The target was a DUF721 domain-containing protein from Chitinophagales. Its binding site was an almost entirely helical surface, where nonpolar and aromatic side chains lay among charged ones.

Target sequence: MKHGNVQSLREAIDEVLNTYQLKERINAVSLEQNWELLFGKTIARYTRKIFISDHKLFLTIESAPLREELMYSKTKMIAIINERIAENFITEIIIR

The binder was an antibody Fv, numbered here sequentially along each chain.

Starting design: VH: EVQLQQSGPELVKPGASVKMSCKASGYTFTDGAMNWVKQSHGKSLEWIGRINPYNGDTFYNQKFKGKATLTVDKSSRTAHMELRSLTSADSALYFCVRPGLPVIDGTNYWGQGTTVTVSS VL: DILLTQSPAILSVSPGERVSFSCRASQSVDDLLHWYQQRTNGSPRLVIKYADELVSGIPSRFSGSGSGTDFTLSINSVESEDIADYYCQQSHSSVRTFGGGTKLEIK

Backbone model:
């Protein structure tokens, strides 16, 4: 039943972390599958990599002028992603 | 509603300088590069450069380096362009544009233009 | 700098006709080519972005096509409100450049 307060607390923390990581992975796959639908052909064509970790979306965009313009659209992109994929999914976008 | 209000027409002598303004409203000023475009004789459009209003970083078309200087005043939400050593070739209509290109959706927003006339 | 050549300089058509505007780039700009409309005494407005994406609020009679070096803006049934100058612009280079424009006139 109880394995000591320290051991039981550690087990509960580990289960929460595993659930969080699984949900983020599921949401990341959904975003990748919907990337072109959400942001169109041009953005999809120039997006080399999509990576999500700790509520941060890392984008590798193969066009310097497009990267510059996207930096000014981050707030709108976050709103679109979170409405379509999951509430509170992405809080920050980092463009490389 | 996004609006870019540019300063009024300028009549100036050759060799002088002029500084024009572009006041932004309806959006967060630091969330978009301000671009500047020259239109000569109501036809030719030339991109001058852009400024990042958050940190003041600029990038210029090489043709306008030394001619144009872009600055911003975040407290008044105003971008400025100064043209120096004016000649008759600088007589044109000058626009501010925000953003340069809308990547996600929507459009860009242009000011109404500032006419500069250089004459003796 | 990437040179954009627009032809013809003037298009003169009757209402209801289809028109096409040509823009040729001196080197490939991929699909990073955009079209602007400028009416008399007005500021330019974006009509087509990224070769073929219709800008929100622009009538569906406008369309764009092309990639690389050859691009076309089309209006499938011209209306009197379409009288304007039309410019192409590339954003492939950090130094953006515009075409020389094509004037649309309606008989």
């Amino acid at each position: 039943m109880k394995h000591g307060n320290v051991q039981s607390l550690r087990e509960a923390i580990d289960e929460v972390l595993n659930t969080y990581q699984l949900k983020e992975r599921i949401n990341a796959v959904s975003l990748e599958q919907n990337w072109e639908l959400l942001f169109g052909k041009t953005i999809a064509r120039y997006t080399r990599k999509i990576f999500i970790s700790d509520h941060k979306l890392f984008l590798t965009i193969e066009s310097a002028p497009l990267r510059e313009e996207l930096m000014y659209s981050k707030t709108k992109m976050i709103a679109i992603i979170n409405e379509r994929i999951a509430e509170n999914f992405i809080t920050e976008i980092i463009i490389r | 509603e996004v609006q870019l209000q540019q300063s009024g027409p300028e009549l100036v002598k050759p060799g002088a300088s002029v500084k024009m303004s572009c006041k932004a409203s309806g959006y967060t000023f630091t969330d978009g590069a301000m671009n500047w475009v020259k239109q000569s004789h109501g036809k030719s459009l030339e991109w001058i450069g852009r400024i990042n209003p958050y940190n003041g970083d600029t990038f210029y078309n090489q043709k306008f380096k030394g001619k144009a200087t872009l600055t911003v005043d975040k407290s008044s939400r105003t971008a400025h362009m100064e043209l120096r050593s004016l000649t008759s070739a600088d007589s044109a209509l000058y626009f501010c544009v925000r953003p340069g290109l809308p990547v996600i959706d929507g459009t860009n927003y242009w000011g109404q233009g500032t006419t500069v006339t250089v004459s003796s | 700098d990437i040179l954009l050549t627009q032809s013809p300089a003037i298009l003169s058509v009757s209402p209801g006709e289809r028109v096409s505007f040509s823009c040729r780039a001196s080197q490939s700009v991929d699909d990073l080519l955009h079209w602007y409309q400028q009416r008399t005494n007005g500021s330019p407005r974006l009509v087509i972005k990224y070769a073929d994406e219709l800008v929100s609020g622009i009538p569906s009679r406008f369309s764009g096509s092309g990639s690389g070096t050859d691009f076309t803006l089309s209006i499938n049934s011209v209306e009197s409100e379409d009288i304007a100058d039309y410019y192409c612009q590339q954003s492939h280079s950090s130094v953006r450049t515009f075409g020389g424009g094509t004037k649309l006139e309606i008989k």

At the start, the heavy-chain CDR-H3 loop lay against a nonpolar target patch that included Phe39, Ile43 and Leu70. Heavy-chain Arg50 and light-chain Arg96 faced the target's acidic pair, Glu68 and Glu69, while CDR-L1 met target Arg45 and Tyr46. Each trial applied script-chosen mutations to the best design so far, called the template. All structures and outcomes below were computed with a structural model, so they are plausible predictions without experimental confirmation.

Trial 1 introduced light-chain Asp31→Ile + Ser94→Asn, and predicted affinity rose. Asp31 had formed a salt bridge with target Arg45 and a hydrogen bond with Tyr46. Isoleucine instead packed against both and against target Thr42, while Asn94 only grazed target Ala64 and Pro65. Covering the arginine's carbon stem and the tyrosine ring may have been worth more than exposed polar bonds, though neither mutation was tested alone. This design became the template.

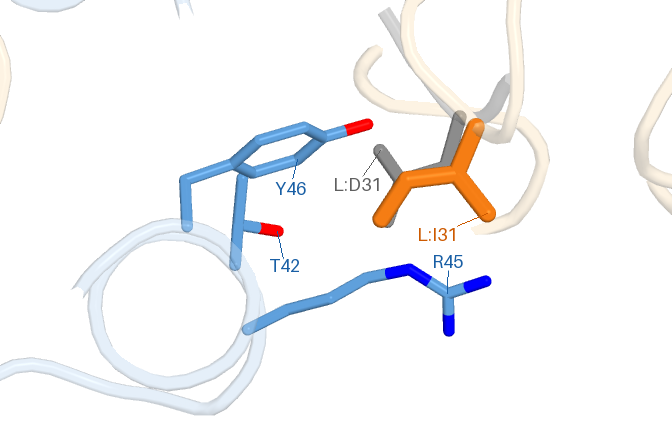
Light-chain Asp31→Ile, with the old side chain in gray, the new one in orange, and target Thr42, Arg45 and Tyr46 in blue. Dashes in these pictures mark polar contacts in a single prediction; only those that persist from model to model count as bonds in the text.

In trial 2, heavy-chain Leu101→His + light-chain Leu32→Arg ranked worse than the template. His101 exchanged leucine's packing on target Tyr72 for a hydrogen bond to Ser73 and contact with Lys76. Arg32 stayed against target Tyr46 and added a salt bridge to Glu69. Polar groups must shed water to enter an interface, and the new bonds may not have repaid that cost.

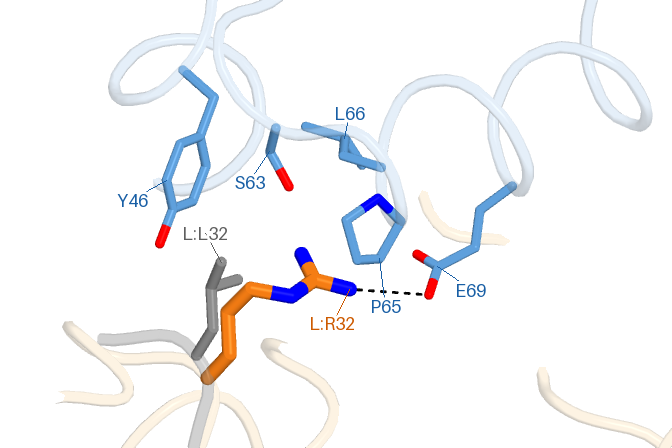
Light-chain Leu32→Arg beside target Tyr46, Pro65, Leu66 and Glu69.

Trial 3 made heavy-chain Pro102→Ile + Val103→Gly, with a negative predicted effect. Pro102 had rested on target Glu69 and Leu70, and isoleucine spread to Phe39, Ile43 and Ser73. Glycine, however, gave up valine's packing on target Phe39, and heavy-chain Ile104 lost target Lys76. Removing a proline while adding a glycine probably also made the loop more flexible and costlier to hold in place.

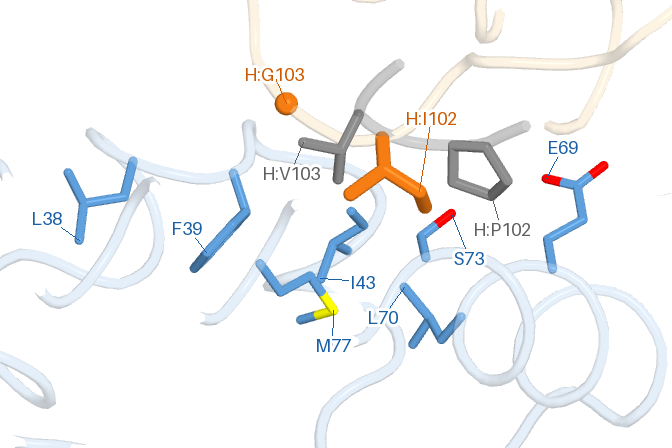
Heavy-chain Pro102→Ile + Val103→Gly near target Phe39, Ile43, Leu70 and Ser73.

Light-chain Asp30→Glu + Leu32→Ile, in trial 4, was expected to reduce affinity. Glu30 kept the hydrogen bond to target Tyr46 but lost aspartate's salt bridge to target Arg45. Ile32 leaned on the same tyrosine as leucine had. With charge unchanged, the likely issue was geometry, either the longer acid or the altered branching.

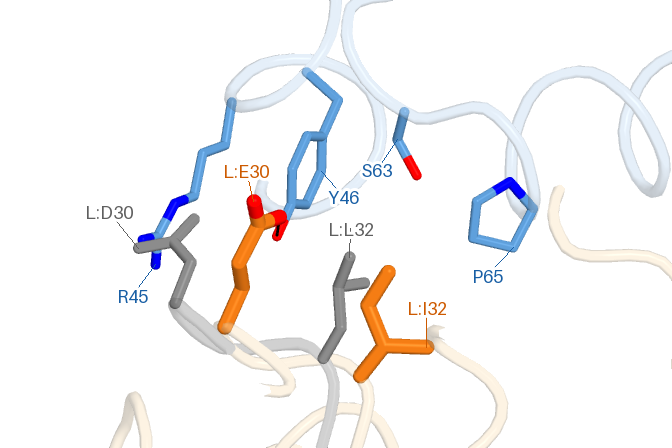
Light-chain Asp30→Glu + Leu32→Ile with target Arg45 and Tyr46.

Trial 5 tested heavy-chain Pro53→Phe + Pro102→Ile, which ranked far worse. In the template, Pro53 had skimmed target Tyr72 and Pro102 had sat on target Glu69 and Leu70. The variant could not be placed reliably, so its contacts were unknown. Proline restricts the backbone, and replacing both may have unsettled their loops.

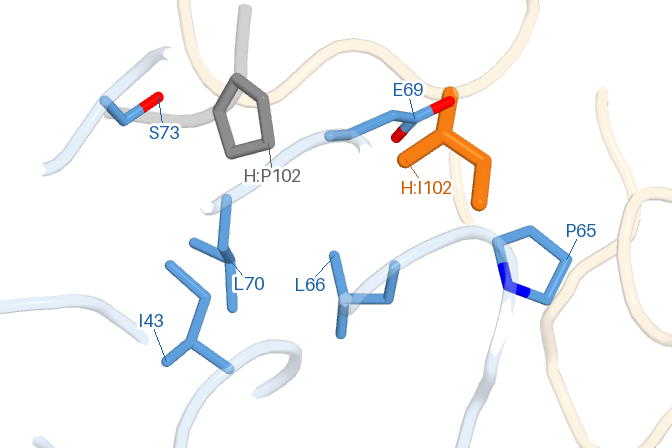
Heavy-chain Pro102→Ile, with the variant laid onto the earlier design's pose, near target Ile43, Glu69 and Leu70.

With heavy-chain Pro102→Thr + light-chain Ser91→Asn in trial 6, predicted affinity fell. Threonine retained contact with target Glu69 but no longer packed on Leu70, and light-chain position 91 remained at the fringe of target Pro65. A partly polar side chain was plausibly a poorer partner for the target leucine than proline's hydrocarbon ring.

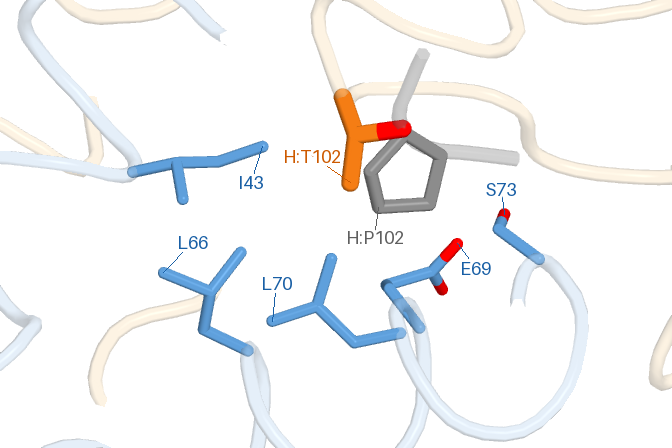
Heavy-chain Pro102→Thr among target Leu66, Glu69, Leu70 and Ser73.

Trial 7, heavy-chain Gly32→Glu + Pro102→Gln, was less likely to bind, by the model. Glu32 had only marginal contact with target Tyr72, like glycine before it. Gln102 lost target Leu70 and merely brushed Glu69, and heavy-chain Ile104 came away from target Lys76. Again, the proline seemed to help seat the loop.

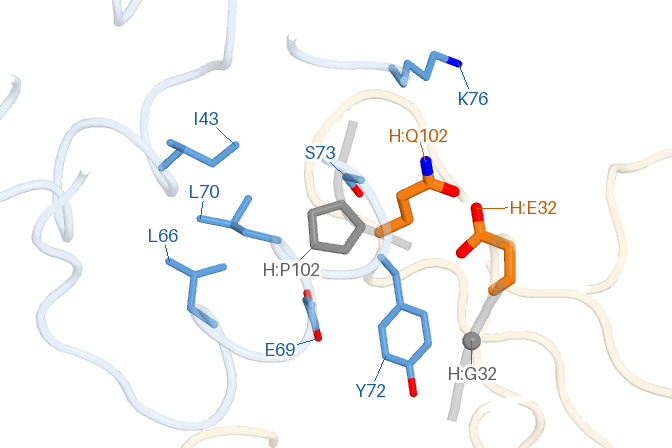
Heavy-chain Gly32→Glu + Pro102→Gln with target Glu69, Leu70, Tyr72 and Lys76.

Trial 8 paired heavy-chain Asn52→Phe + light-chain Ile31→Trp and ranked worse. The whole binder took a different pose. Where Asn52 had touched target Tyr72, phenylalanine lay on target Ile85, Ala86 and Glu87, and Trp31 left the target's Tyr46 region for Lys76. The larger rings may not have fitted the earlier arrangement.

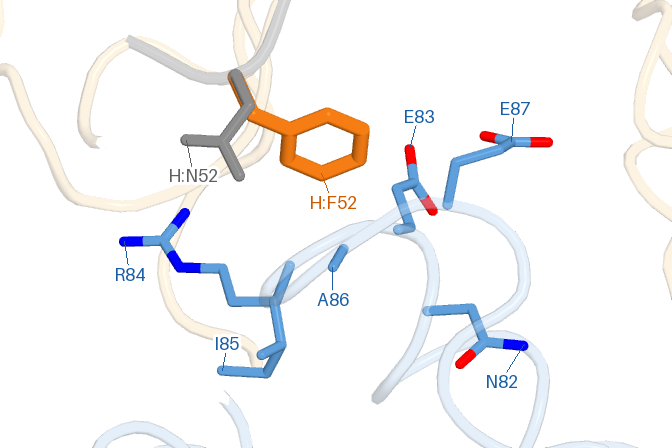
Heavy-chain Asn52→Phe, with the old binder laid onto the new pose, near target Ile85, Ala86 and Glu87.

Trial 9 combined heavy-chain Pro99→Trp + light-chain Asn94→Leu, and the predicted effect was positive. Leucine packed against target Ala64 and Pro65, small nonpolar residues that asparagine had hardly reached. Trp99 made light contact with target Glu69, where proline had had no consistent partner. Better nonpolar coverage was a reasonable explanation, although tryptophan could also have helped shape CDR-H3. Both mutations entered the template.

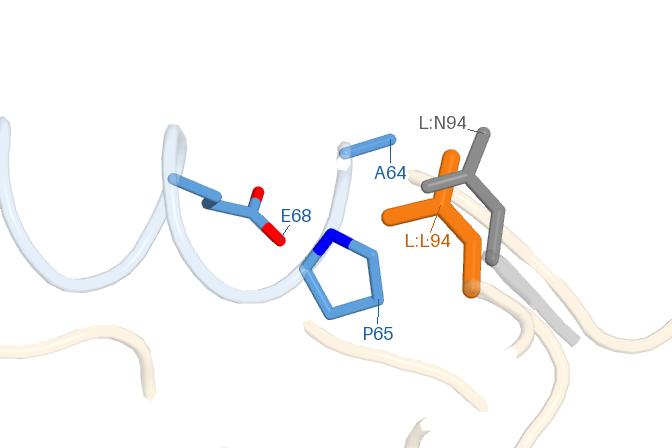
Light-chain Asn94→Leu beside target Ala64, Pro65 and Glu68.

In trial 10, light-chain Asp30→Phe + Ser93→Asp made predicted affinity fall sharply. Phenylalanine lay against target Arg45 and Tyr46 but could supply neither aspartate's salt bridge nor its hydrogen bond. Asp93, like serine, scarcely met target Pro65. Losing well-placed polar bonds while adding a charge with no target partner could account for the drop.

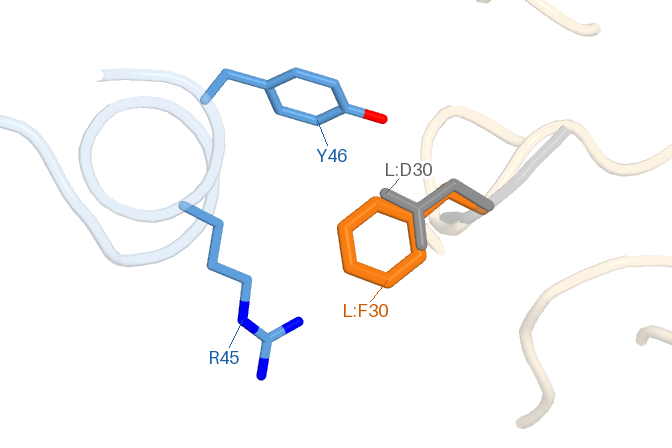
Light-chain Asp30→Phe next to target Arg45 and Tyr46.

Heavy-chain Gly32→Ala + Val103→Pro ranked about level with the template in trial 11. Pro103 kept valine's contact with target Phe39 and added Ile43 and Met77, but heavy-chain Ile104 lost target Ser73. Ala32 stayed on the margin of target Tyr72. Gains and losses may have cancelled, and the template was kept.

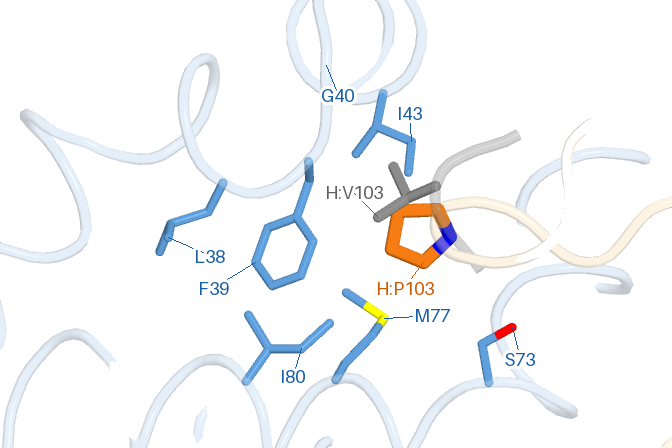
Heavy-chain Val103→Pro among target Phe39, Ile43, Ser73 and Met77.

Trial 12 brought heavy-chain Arg50→His + light-chain His92→Val, which was expected to reduce affinity. Arginine had both packed on target Glu68 and formed a salt bridge with it, whereas the shorter, mostly neutral histidine offered only a hydrogen bond. Light-chain position 92 hardly touched target Pro65 either way, making the lost charge pair the likelier cause.

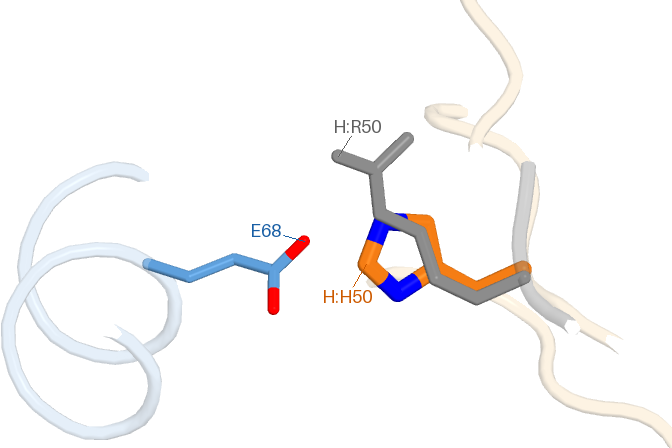
Heavy-chain Arg50→His facing target Glu68.

For trial 13, heavy-chain Gly32→Trp + Ala33→Met, the predicted effect was strongly negative. Trp32 only grazed target Tyr72 and Lys76, Met33 packed on that tyrosine as alanine had, and heavy-chain Asn52 gained a hydrogen bond to it. These contacts did not explain the result. The extra bulk may have strained the antibody's own loop packing.

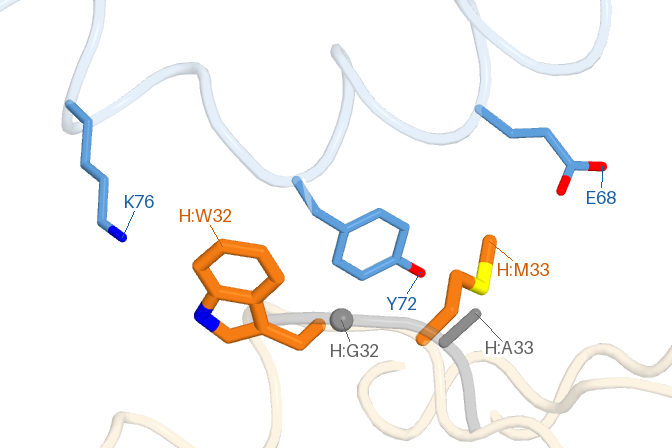
Heavy-chain Gly32→Trp + Ala33→Met with target Glu68, Tyr72 and Lys76.

Trial 14 made heavy-chain Ile104→Tyr + light-chain Ile31→Ser, and predicted affinity fell. Tyr104 held on to target Lys76 but not Ser73. Ser31 replaced isoleucine's broad packing with a hydrogen bond to target Arg45, and light-chain Asp30 lost its salt bridge to that arginine. Heavy-chain Val103 picked up target Ser73 and Met77, apparently too little to compensate.

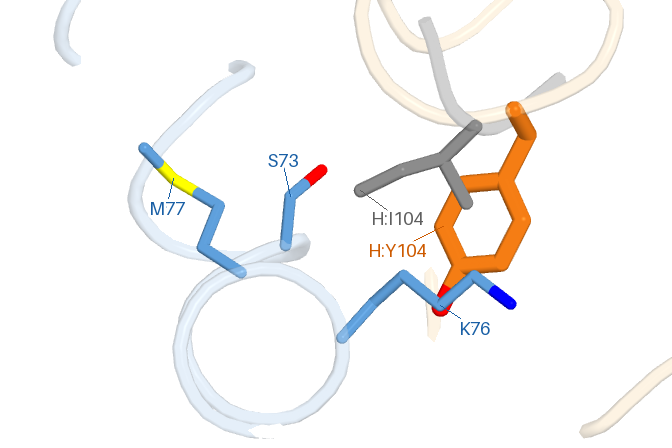
Heavy-chain Ile104→Tyr near target Ser73, Lys76 and Met77.

In trial 15, heavy-chain Asn108→Asp + light-chain Ser91→Val was expected to enhance affinity. Heavy-chain position 108 had no stable target contact before or after, and Val91, like serine, only brushed target Pro65. Elsewhere, heavy-chain Val103 gained packing on target Met77, while heavy-chain Asn52 lost its packing on target Tyr72. The mutated residues' contacts gave no explanation, so the effect may have come through loop positioning. The pair was carried forward.

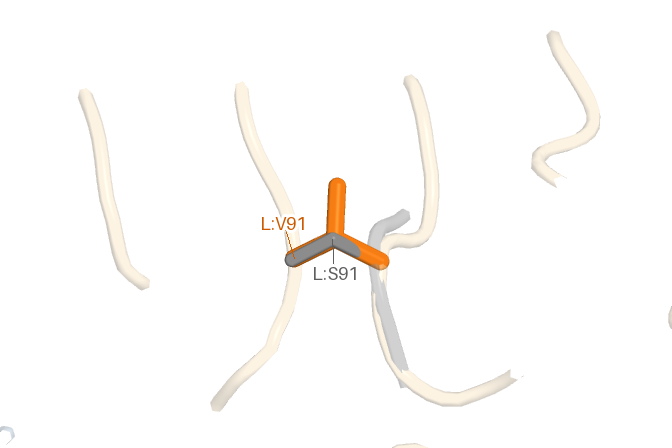
Light-chain Ser91→Val, with no target residue close enough to be drawn.

Light-chain Asp52→Gln + Ser93→Tyr ranked worse in trial 16. Asp52 had formed a salt bridge with target Lys41, but neutral glutamine found no lasting partner. Tyr93, despite its size, remained as peripheral to target Pro65 as serine. The variant seemed to surrender a charge pair for nothing in return.

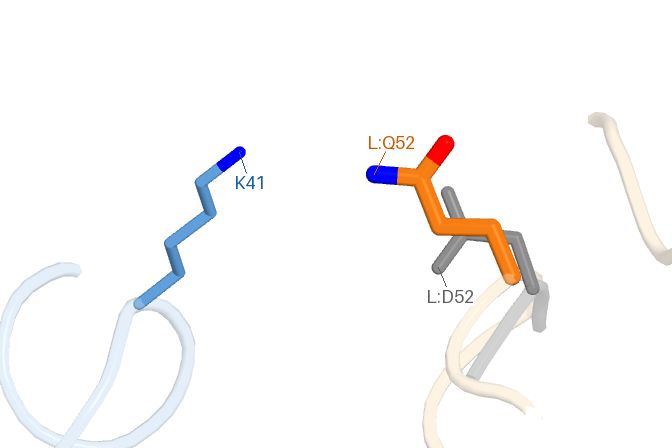
Light-chain Asp52→Gln beside target Lys41.

Trial 17, heavy-chain Leu101→Val + light-chain Leu32→Phe, was far less likely to bind, by the model. The shorter valine no longer packed on target Tyr72, although Phe32 still met target Tyr46. Heavy-chain Pro102 lost both its packing on target Leu70 and its backbone hydrogen bond to Ser73, and heavy-chain Arg50 lost packing on target Glu68. Such scattered losses suggested that changes in side-chain shape had unseated the center of the interface.

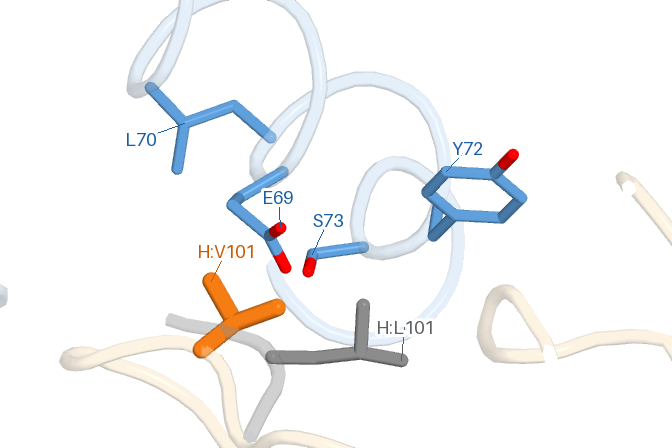
Heavy-chain Leu101→Val with target Glu69, Leu70, Tyr72 and Ser73.

Trial 18 tested heavy-chain Thr30→Arg + light-chain Leu32→Arg, leaving predicted affinity essentially unchanged. Arg30 stayed at the edge, near target Tyr72 and Thr75. Arg32 kept target Tyr46 and hydrogen-bonded to the backbone of target Glu62, while heavy-chain Pro53 and Tyr54 gained packing on target Tyr72. These additions may only have offset the cost of partly burying a charge. Neither mutation was adopted.

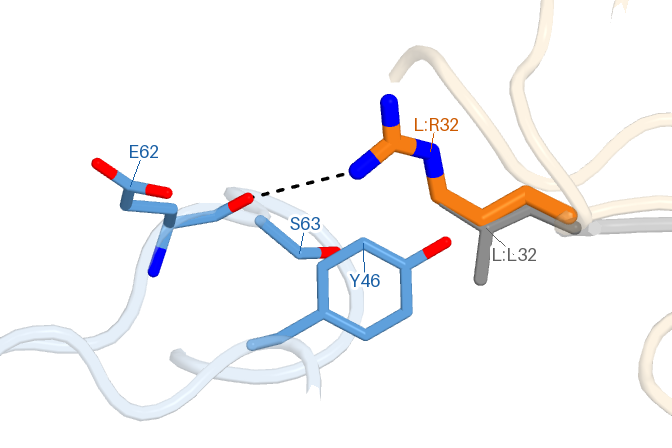
Light-chain Leu32→Arg near target Tyr46, Glu62 and Ser63.

The best design overall came from trial 15 and ranked far better than the start, with a confidently predicted interface. Relative to the starting sequence, it carried heavy-chain Pro99→Trp + Asn108→Asp and light-chain Asp31→Ile + Ser91→Val + Ser94→Leu.

Final design: VH: EVQLQQSGPELVKPGASVKMSCKASGYTFTDGAMNWVKQSHGKSLEWIGRINPYNGDTFYNQKFKGKATLTVDKSSRTAHMELRSLTSADSALYFCVRWGLPVIDGTDYWGQGTTVTVSS VL: DILLTQSPAILSVSPGERVSFSCRASQSVDILLHWYQQRTNGSPRLVIKYADELVSGIPSRFSGSGSGTDFTLSINSVESEDIADYYCQQVHSLVRTFGGGTKLEIK

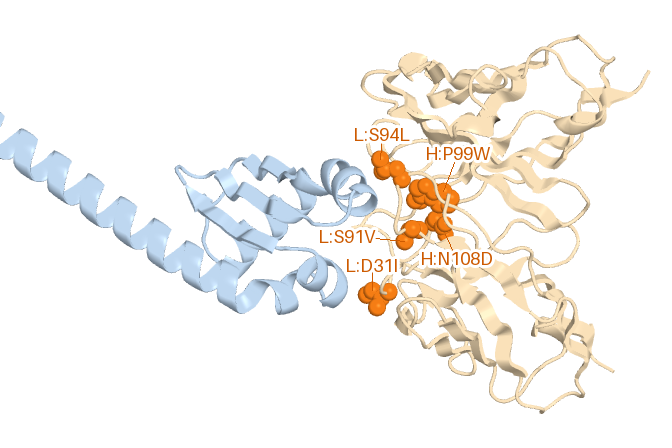
The whole final complex, with the target in pale blue, the binder in pale orange, and side chains that differ from the start as orange spheres.

For this target, the predictions favored a nonpolar CDR-H3 core: heavy-chain Leu101 on target Tyr72, Pro102 on target Leu66, Glu69 and Leu70, Val103 on target Phe39 and Met77, and Ile104 on target Ser73 and Lys76. Proline was also tolerated at heavy-chain position 103. Around that core they favored matched charges, with heavy-chain Arg50 and light-chain Arg96 opposite target Glu68 and Glu69, and light-chain Asp30 and Asp52 opposite target Arg45 and Lys41.

On the light chain, they also favored medium-sized aliphatic side chains, with Ile31 and Leu32 against target Tyr46 and Leu94 against target Ala64 and Pro65. Heavy-chain Trp99 and Asp108 and light-chain Val91 accompanied predicted gains despite little or no target contact.

Because mutations always came in pairs, each single-position preference remained an inference. With that caution, the predictions argued against replacing heavy-chain Pro102, shortening heavy-chain Leu101, adding bulk at heavy-chain positions 32 and 33, or breaking the salt bridges of heavy-chain Arg50 and light-chain Asp30 and Asp52. They favored keeping that core and those charge pairs while extending nonpolar packing at the edges.